# Fitting a nanobody to a Rid family hydrolase

The site on this Rid family hydrolase posed a problem of mixed chemistry: a helical stretch and nearby loops placed oily and aromatic side chains beside charged ones. Covering such a surface means displacing water without leaving polar groups short of partners.

Target sequence: MTSTEILTPESTTTRIFRDEYKYAMARRIGDLIILSGQTGHNADMSLSPEVGVQVNIAFDNIGAVLTAAEVGWDDVDLIRSYHVVPAGENTIPEESFNAVHELLSEKMPNHLPAWSAIGVAGLGAPGMLIEVEVVAHA

Starting nanobody: QVQLQESGGGLVQAGGSLRLSCAASGSVDNLKGMGWYRQAPGKQRELVAVIINGNAYYADSVKGRFTISRDNAKNTVYLQMDSLRPEDTAVYYCNAFEGIFFEVSYWGQGTQVTVSS

Predicted complex (target, then binder):
């Protein structure tokens, strides 16, 4: 069984992630395609303060990785979405949850992946509001 | 806590060159990197070039034409812009950051670069 890196189209962001932060956008092992958590960062490392914009960009980034892996949204088996919960609160903000739910429905209108939505105190950098982890099959 | 002062902008003919400078002052010991963004009217701000741990990274639109360098002793970053095009017209912002994901960012006030055809 081999494990290979899935190479996405290069951007400044993906080069920095690989070279400075030392992780791949995805790996293939057998029939499984395992994506690193995708964030709301643009190709130039900019990050919107609006969660809806971050969610849209995260899903665009997922789509780009799926395309590089030669699979589609209907091949997605597992989704874990990690949502920042503001201090003093204990549930996922409705705006954040609804933004992800709407995009799942749009991208996979006839396919139901396994999905966990998880509230977290914080993500890898200040200003990150959402990160989405995906597993797909070839 | 970190102040950034850009200089070197101006008006230049297409095909010409400019060199931007940005000096960082204040609490500079924790900076992981410095770089340049630009913003044209009606567009989002975009990364032009950045130095992280001595390694240079460029936007595809400027690769081969722009060169970023840093003088660590002066905490100053430079952007040499060659073969300028009208599409390079923008306000150029110096950026500095302390964290591995560009968190704790500092921004200059910007310097205008105008490239006439």
């Amino acid at each position: 069984m081999t494990s290979t890196e899935i190479l996405t189209p290069e951007s400044t962001t993906t080069r920095i992630f690989r070279d400075e932060y030392k992780y791949a956008m995805a790996r293939r092992i057998g029939d499984l395609i395992i994506l690193s958590g995708q964030t709301g960062h643009n190709a130039d490392m900019s990050l919107s303060p609006e969660v809806g914009v971050q969610v849209n960009i995260a899903f665009d980034n997922i789509g780009a990785v799926l395309t590089a892996a030669e699979v589609g949204w209907d091949d997605v088996d597992l989704i874990r979405s990690y949502h920042v919960v503001p201090a003093g609160e204990n549930t996922i903000p409705e705006e954040s949850f609804n933004a992800v739910h709407e995009l799942l429905s749009e991208k996979m209108p006839n396919h139901l992946p396994a999905w966990s939505a998880i509230g977290v105190a914080g993500l890898g950098a200040p200003g990150m509001l959402i990160e989405v982890e995906v597993v797909a099959h070839a | 806590q970190v102040q950034l002062q850009e200089s070197g902008g101006g008006l230049v003919q297409a095909g010409g060159s400019l060199r931007l400078s940005c000096a960082a002052s204040g609490s500079v010991d924790n900076l992981k990197g410095m770089g340049w963004y630009r913003q044209a009217p009606g567009k989002q701000r975009e990364l032009v070039a950045v130095i992280i741990n001595g390694n240079a990274y460029y936007a595809d639109s400027v690769k081969g034409r722009f060169t970023i360098s840093r003088d660590n002793a002066k905490n100053t970053v430079y952007l040499q812009m060659d073969s300028l095009r009208p599409e390079d017209t923008a306000v150029y912002y110096c950026n500095a950051f302390e964290g591995i994901f560009f968190e704790v960012s500092y921004w200059g006030q910007g310097t205008q670069v105008t490239v006439s055809s």

Nothing was assayed; all structures and effects on binding were model predictions. Each trial mutated the best design so far, called the template. Numbering is sequential along each chain, not by an antibody scheme, and residues belong to the binder unless assigned to the target.

## Trial 1: N53F+F101Y+F102W

N53F+F101Y+F102W added a ring to CDR2 and enlarged two in CDR3. The starting design had no reliable pose, so the old contacts were unknown. The predicted verdict was neutral. The pose remained uncertain, and the template stayed.

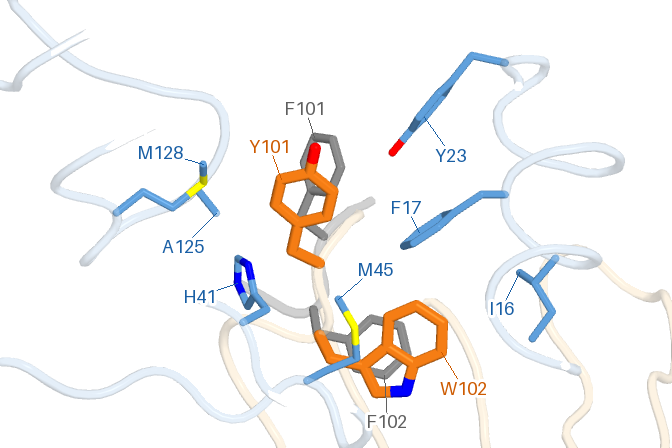
F101Y and F102W are shown with old side chains gray, new ones orange, and target residues including F17, Y23 and H41 blue. Throughout, dashed lines are the polar contacts of just the one model drawn; a bond that most other predictions lack is treated as absent in the text.

## Trial 2: D29S

D29S removed a CDR1 charge with no known partner. It had a neutral influence on predicted binding and was not kept. S29 made no lasting contact with the target.

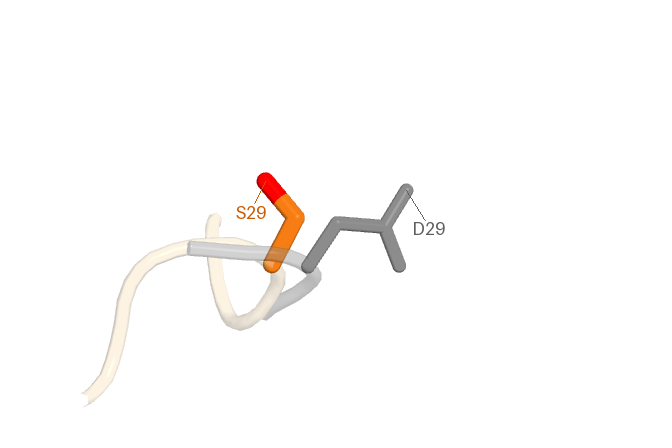
D29S is shown with no target residue near enough to draw.

## Trial 3: Y57A+I100S+F101N

Y57A+I100S+F101N replaced bulky CDR2 and CDR3 residues, their contacts still unknown, with small or polar ones. Against the template, the variant lost on predicted affinity. Reduced hydrophobic surface may have mattered, but no dependable pose showed why.

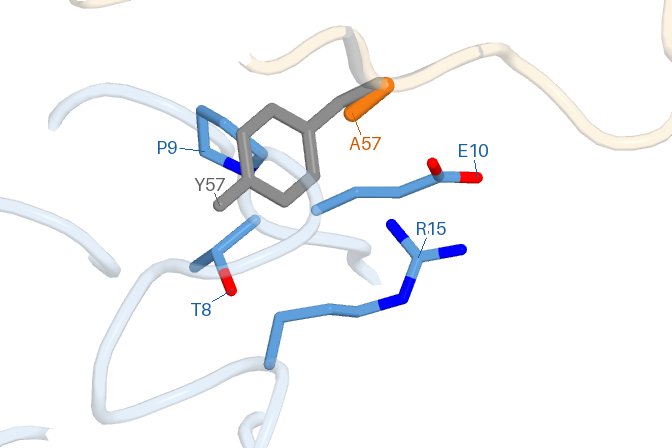
Y57A is shown near target T8, P9, E10 and R15, with the old binder superimposed on the new pose.

## Trial 4: Y57H+F101G+E103D

Y57H+F101G+E103D shrank one ring, deleted another and shortened an acid, again without known partners. For predicted binding, it was detrimental. The pose stayed unresolved, though this loss and the previous one both involved Y57 and F101.

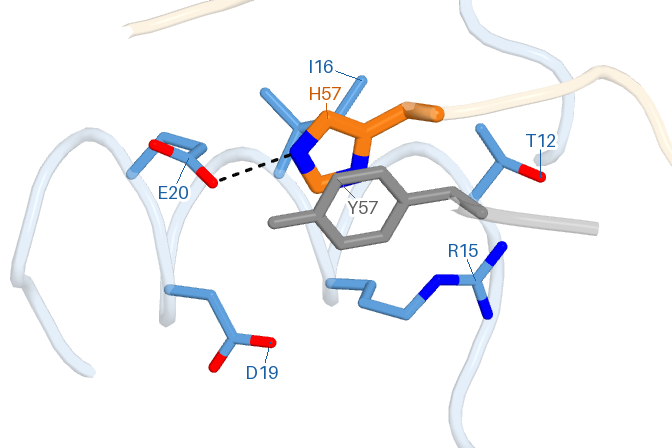
Y57H is shown with target T12, R15, I16, D19 and E20.

## Trial 5: N53H+A59H+I100R

N53H+A59H+I100R put histidines in CDR2 and a positive charge in CDR3, at positions with no established contacts. The predicted verdict was a gain, and this became the template.

A defined pose emerged. H53 hydrogen-bonded to target E20, while H59 grazed target T12. R100 made a backbone hydrogen bond with target Y21 and also bonded to the backbone of target G124. Pairing donors with acid and backbone oxygens plausibly helped, although no mutation could be credited alone.

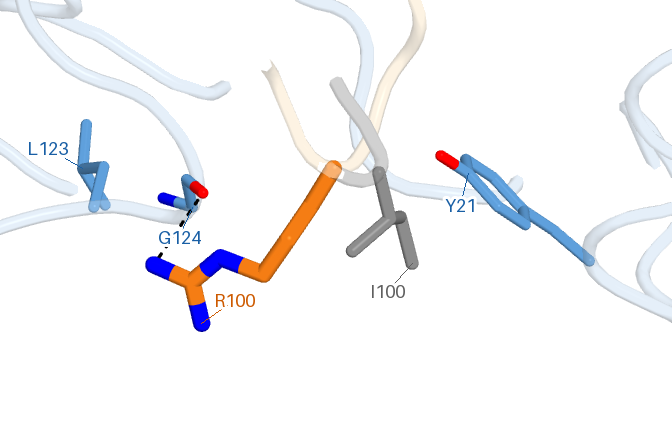
I100R is shown with target Y21, L123 and G124.

## Trial 6: Y57Q+E103W+V104F

Y57 lay against target I16, D19 and E20, hydrogen-bonding to the last. E103 skimmed target H41, M45, A125 and P126, and V104 brushed target D44 and M45. Y57Q+E103W+V104F strongly disfavored modelled binding, and the pose became uncertain. Losing the tyrosine or crowding CDR3 could have been responsible.

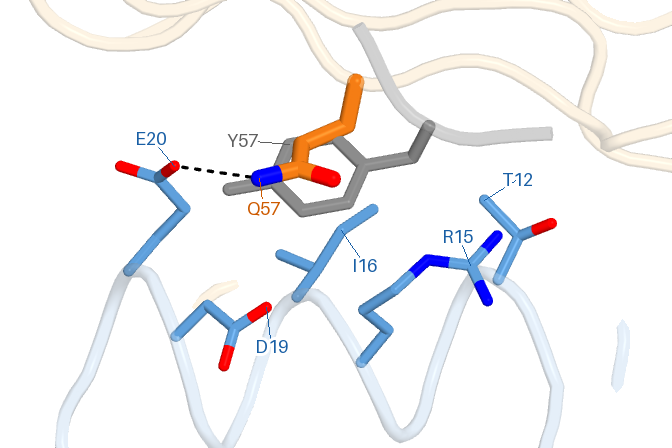
Y57Q is shown beside target T12, R15, I16, D19 and E20.

## Trial 7: I52Y+H59F+G99H

I52 rested on target I16 and E20, while H59 and G99 lightly touched target T12 and Y21, respectively. The I52Y+H59F+G99H variant lost to the template on predicted affinity. It had no clear pose, perhaps because the larger side chains lacked room against the helix.

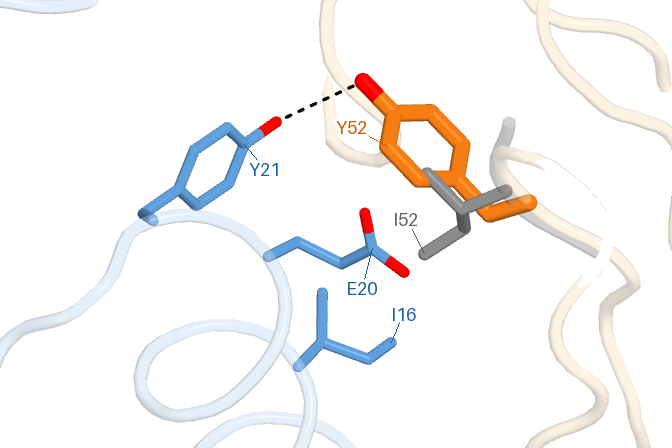
I52Y is shown with target I16, E20 and Y21.

## Trial 8: E103G

E103G removed the acid that skimmed the target's loops. For computed binding, it was neutral, and the template stayed. G103 just reached target P126, and neighboring contacts shifted: F101 gained target I16 and M45, for example, while F102 lost target I16 and Y21. Gains and losses may have cancelled.

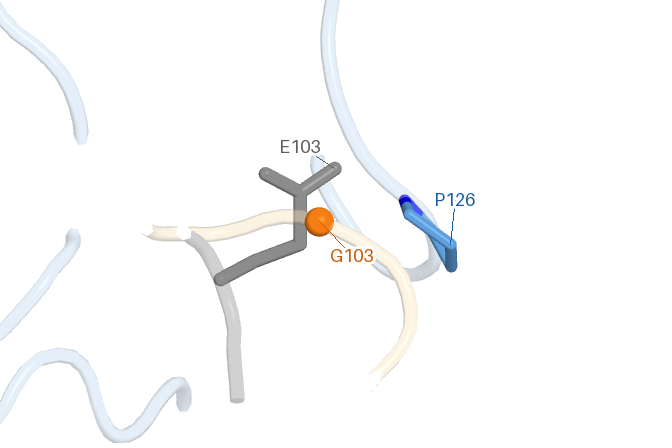
E103G is shown near target P126, with the old binder superimposed on the new pose.

## Trial 9: F102A

F102A cut away a ring that packed against target I16, F17 and Y21. The predicted verdict was a large loss, with no reliable pose remaining. This isolated change suggested that a methyl group was too small to cover that hydrophobic patch.

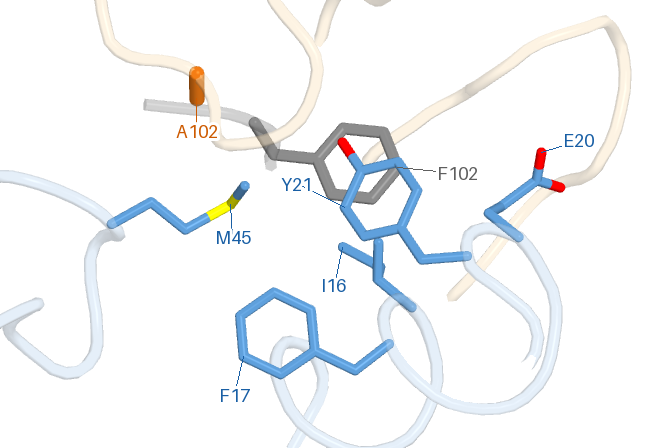
F102A is shown with target I16, F17, E20, Y21 and M45.

## Trial 10: D29S+I52V+E103G

D29 had no steady partner, I52 sat on target I16 and E20, and E103 only skimmed the target's loops. D29S+I52V+E103G favored predicted binding, and all three mutations entered the template.

V52 packed against target E20 and Y21. H53 and R100 also settled onto target Y21, and V104 onto target P126, although F101 and F102 lost some packing. Since D29S and E103G had each been neutral, the smaller valine may have allowed a closer fit, but it was never tested alone.

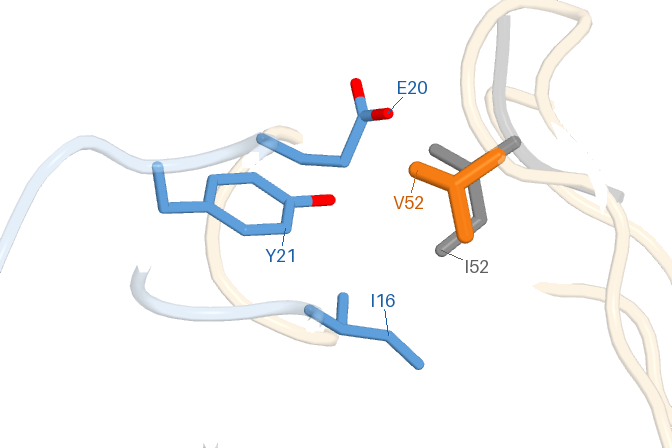
I52V is shown with target I16, E20 and Y21.

## Trial 11: F102W

F102W enlarged a ring that now lay on target F17 and M45. The variant won on predicted affinity and became the template. W102 packed against target F17, Y21, Y23 and H41, with a backbone hydrogen bond to that histidine. The broader indole probably spanned this aromatic cluster better than a phenyl ring.

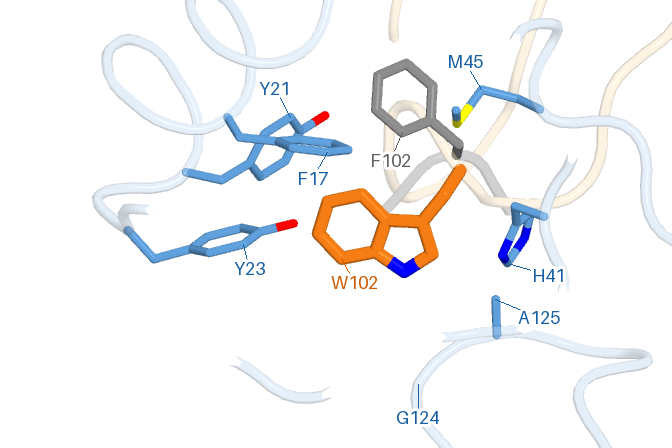
F102W is shown among target residues including F17, Y21, Y23 and H41.

## Trial 12: V50F+Y58N+F101Q

V50 grazed target I16, and Y58 made backbone hydrogen bonds with target T12 and R15. F101 packed against target I16, Y21 and M45, with a backbone bond to that tyrosine. For predicted binding, V50F+Y58N+F101Q was highly detrimental.

F50 gained packing on target I16, but N58 bonded only to target R15, and Q101 scarcely reached target Y21. The bonds from R100 to target G124 and W102 to target H41 disappeared. A polar residue on the oily patch may have unsettled CDR3.

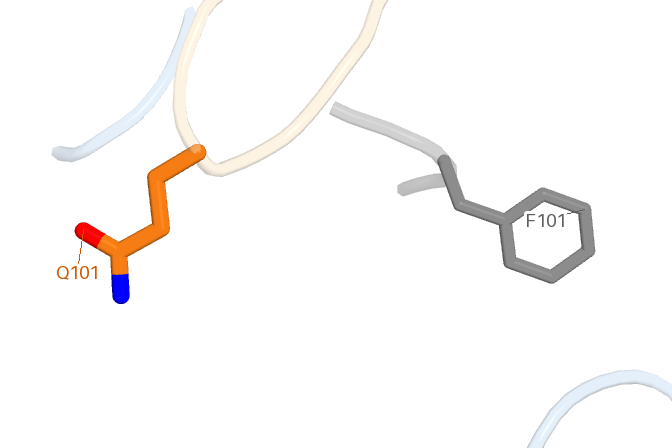
F101Q is shown with the old binder superimposed on the new pose and no target residue within drawing range.

## Trial 13: Y58H+R100Y+G103D

Y58 bonded to target T12 and R15, R100 bridged target Y21 and G124, and G103 brushed target A125. The predicted verdict on Y58H+R100Y+G103D was a large loss.

D103 hydrogen-bonded to target H41, but H58 lost target T12, Y100 lacked the bond to target G124, and F101 and W102 shed some contacts. The new interactions apparently could not replace the old.

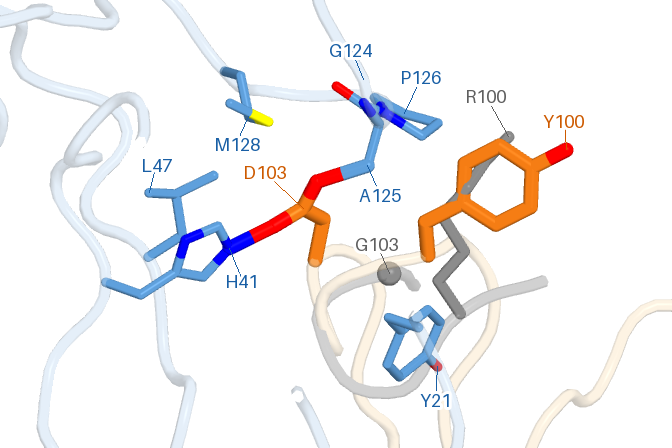
G103D and R100Y are shown with target residues including Y21, H41, G124 and A125.

## Trial 14: Y57Q

Y57 stretched across target R15, I16, D19 and E20, hydrogen-bonding to the glutamate. Y57Q alone strongly disfavored predicted binding and left no trustworthy pose. Glutamine can also donate hydrogen bonds, so tyrosine's flat surface and rigid reach were probably what it lacked.

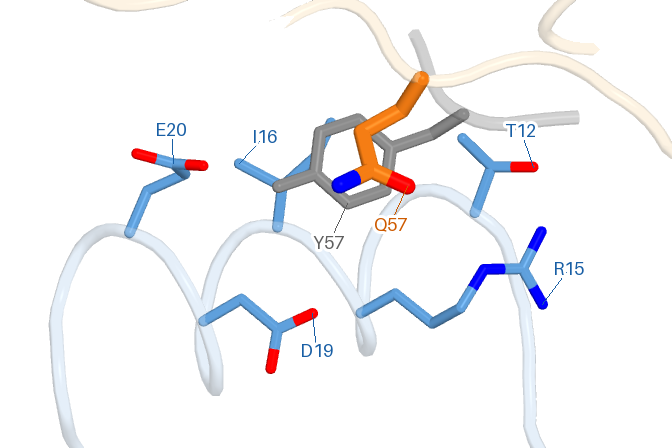
Y57Q is shown against target T12, R15, I16, D19 and E20.

## Trial 15: V50Y+Y57A+G103K

V50 and G103 lightly touched target I16 and A125, respectively, while Y57 covered the helix. Against the template, V50Y+Y57A+G103K lost heavily on predicted affinity. The undefined pose was consistent with a need for Y57, though added bulk elsewhere may have contributed.

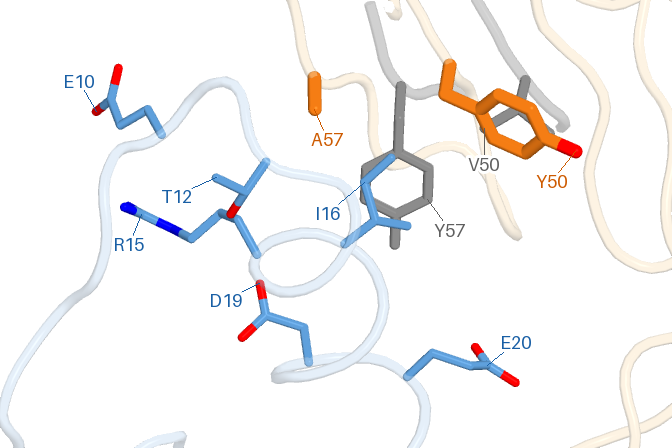
Y57A and V50Y are shown with target residues including R15, I16, D19 and E20.

## Trial 16: H53D+Y58F+F101W

H53 hydrogen-bonded to target E20, Y58 bonded to target T12 and R15, and F101 lay on target I16, Y21 and M45. For modelled binding, H53D+Y58F+F101W was detrimental.

W101 extended its packing to target T13 and F17, but F58 lost target R15, and D53 placed a negative charge beside target E20. Repulsion may have outweighed the extra packing, leaving tryptophan's own value unknown.

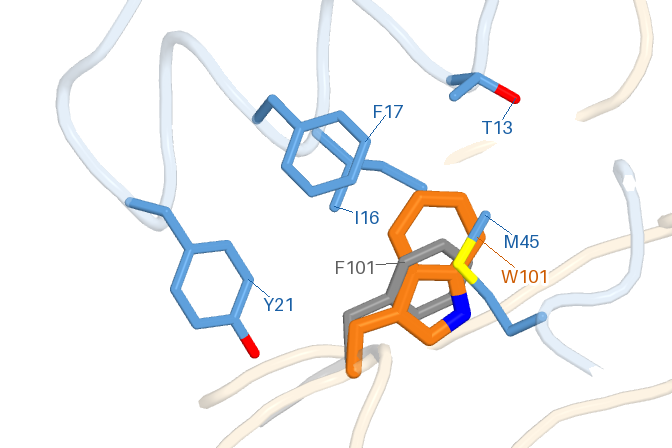
F101W is shown with target T13, I16, F17, Y21 and M45.

## Trial 17: Y57I+R100Y+G103R

Y57I+R100Y+G103R replaced the ring on the target helix, the arginine bonded to target G124 and the glycine near target A125. The predicted verdict was a large loss. No pose was secure enough to separate the causes, but branched isoleucine could supply neither tyrosine's flat face nor its hydroxyl.

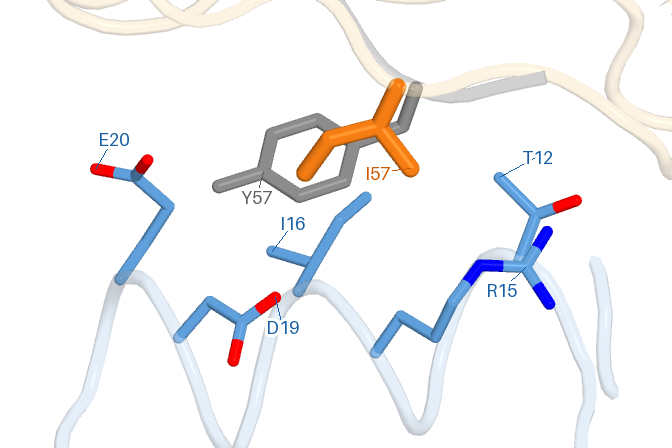
Y57I is shown with target T12, R15, I16, D19 and E20.

## Trial 18: H59A+R100F+W102F

H59 grazed target T12, R100 bridged target Y21 and G124, and W102 occupied the aromatic cluster. H59A+R100F+W102F disfavored predicted binding.

A59 still grazed target T12. F100 kept packing on target Y21 without bonding to target G124, and F102 exchanged target Y21 and Y23 for target M45, A125 and M128. Either CDR3 change could explain the decline.

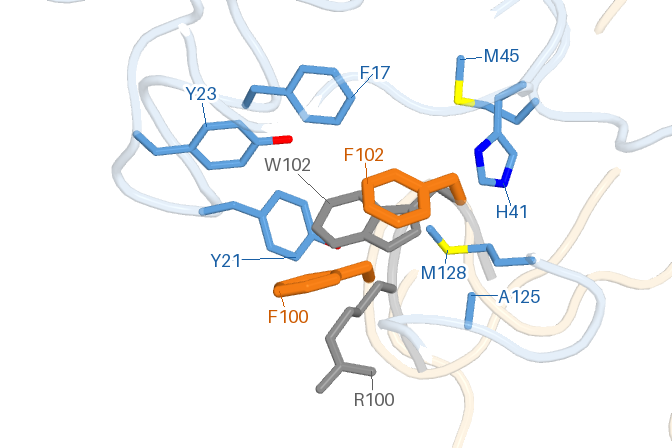
W102F and R100F are shown with target residues including F17, Y21, Y23 and H41.

## The best design and what this target wants

The best design came from trial 11 and carried D29S+I52V+N53H+A59H+I100R+F102W+E103G. Its predicted binding was far better than the start's, with moderate confidence in the modelled interface.

Final nanobody: QVQLQESGGGLVQAGGSLRLSCAASGSVSNLKGMGWYRQAPGKQRELVAVIVHGNAYYHDSVKGRFTISRDNAKNTVYLQMDSLRPEDTAVYYCNAFEGRFWGVSYWGQGTQVTVSS

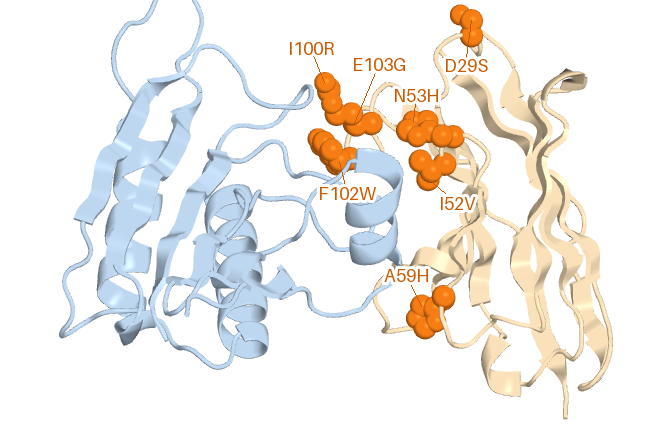
The final complex is shown with the target pale blue, the binder pale orange and side chains that differ from the start as orange spheres.

The predictions most clearly favored two aromatic anchors: tyrosine at 57 along the target helix, and tryptophan at 102 among target F17, Y21, Y23 and H41. Combined mutations also supported a hydrophobic ring at 101, arginine at 100 reaching the backbone of target G124, histidine at 53 beside target E20, and compact residues at 52 and 103. Y58 supplied backbone hydrogen bonds. Framework R45 and D60 formed modelled salt bridges with target D44 and R15, respectively, but were never varied.

The predictions argued against replacing Y57 or shrinking residue 102. More tentatively, they discouraged an acid at 53, small or polar side chains at 101, rings in place of R100, and extra bulk at 50, 52 or 103.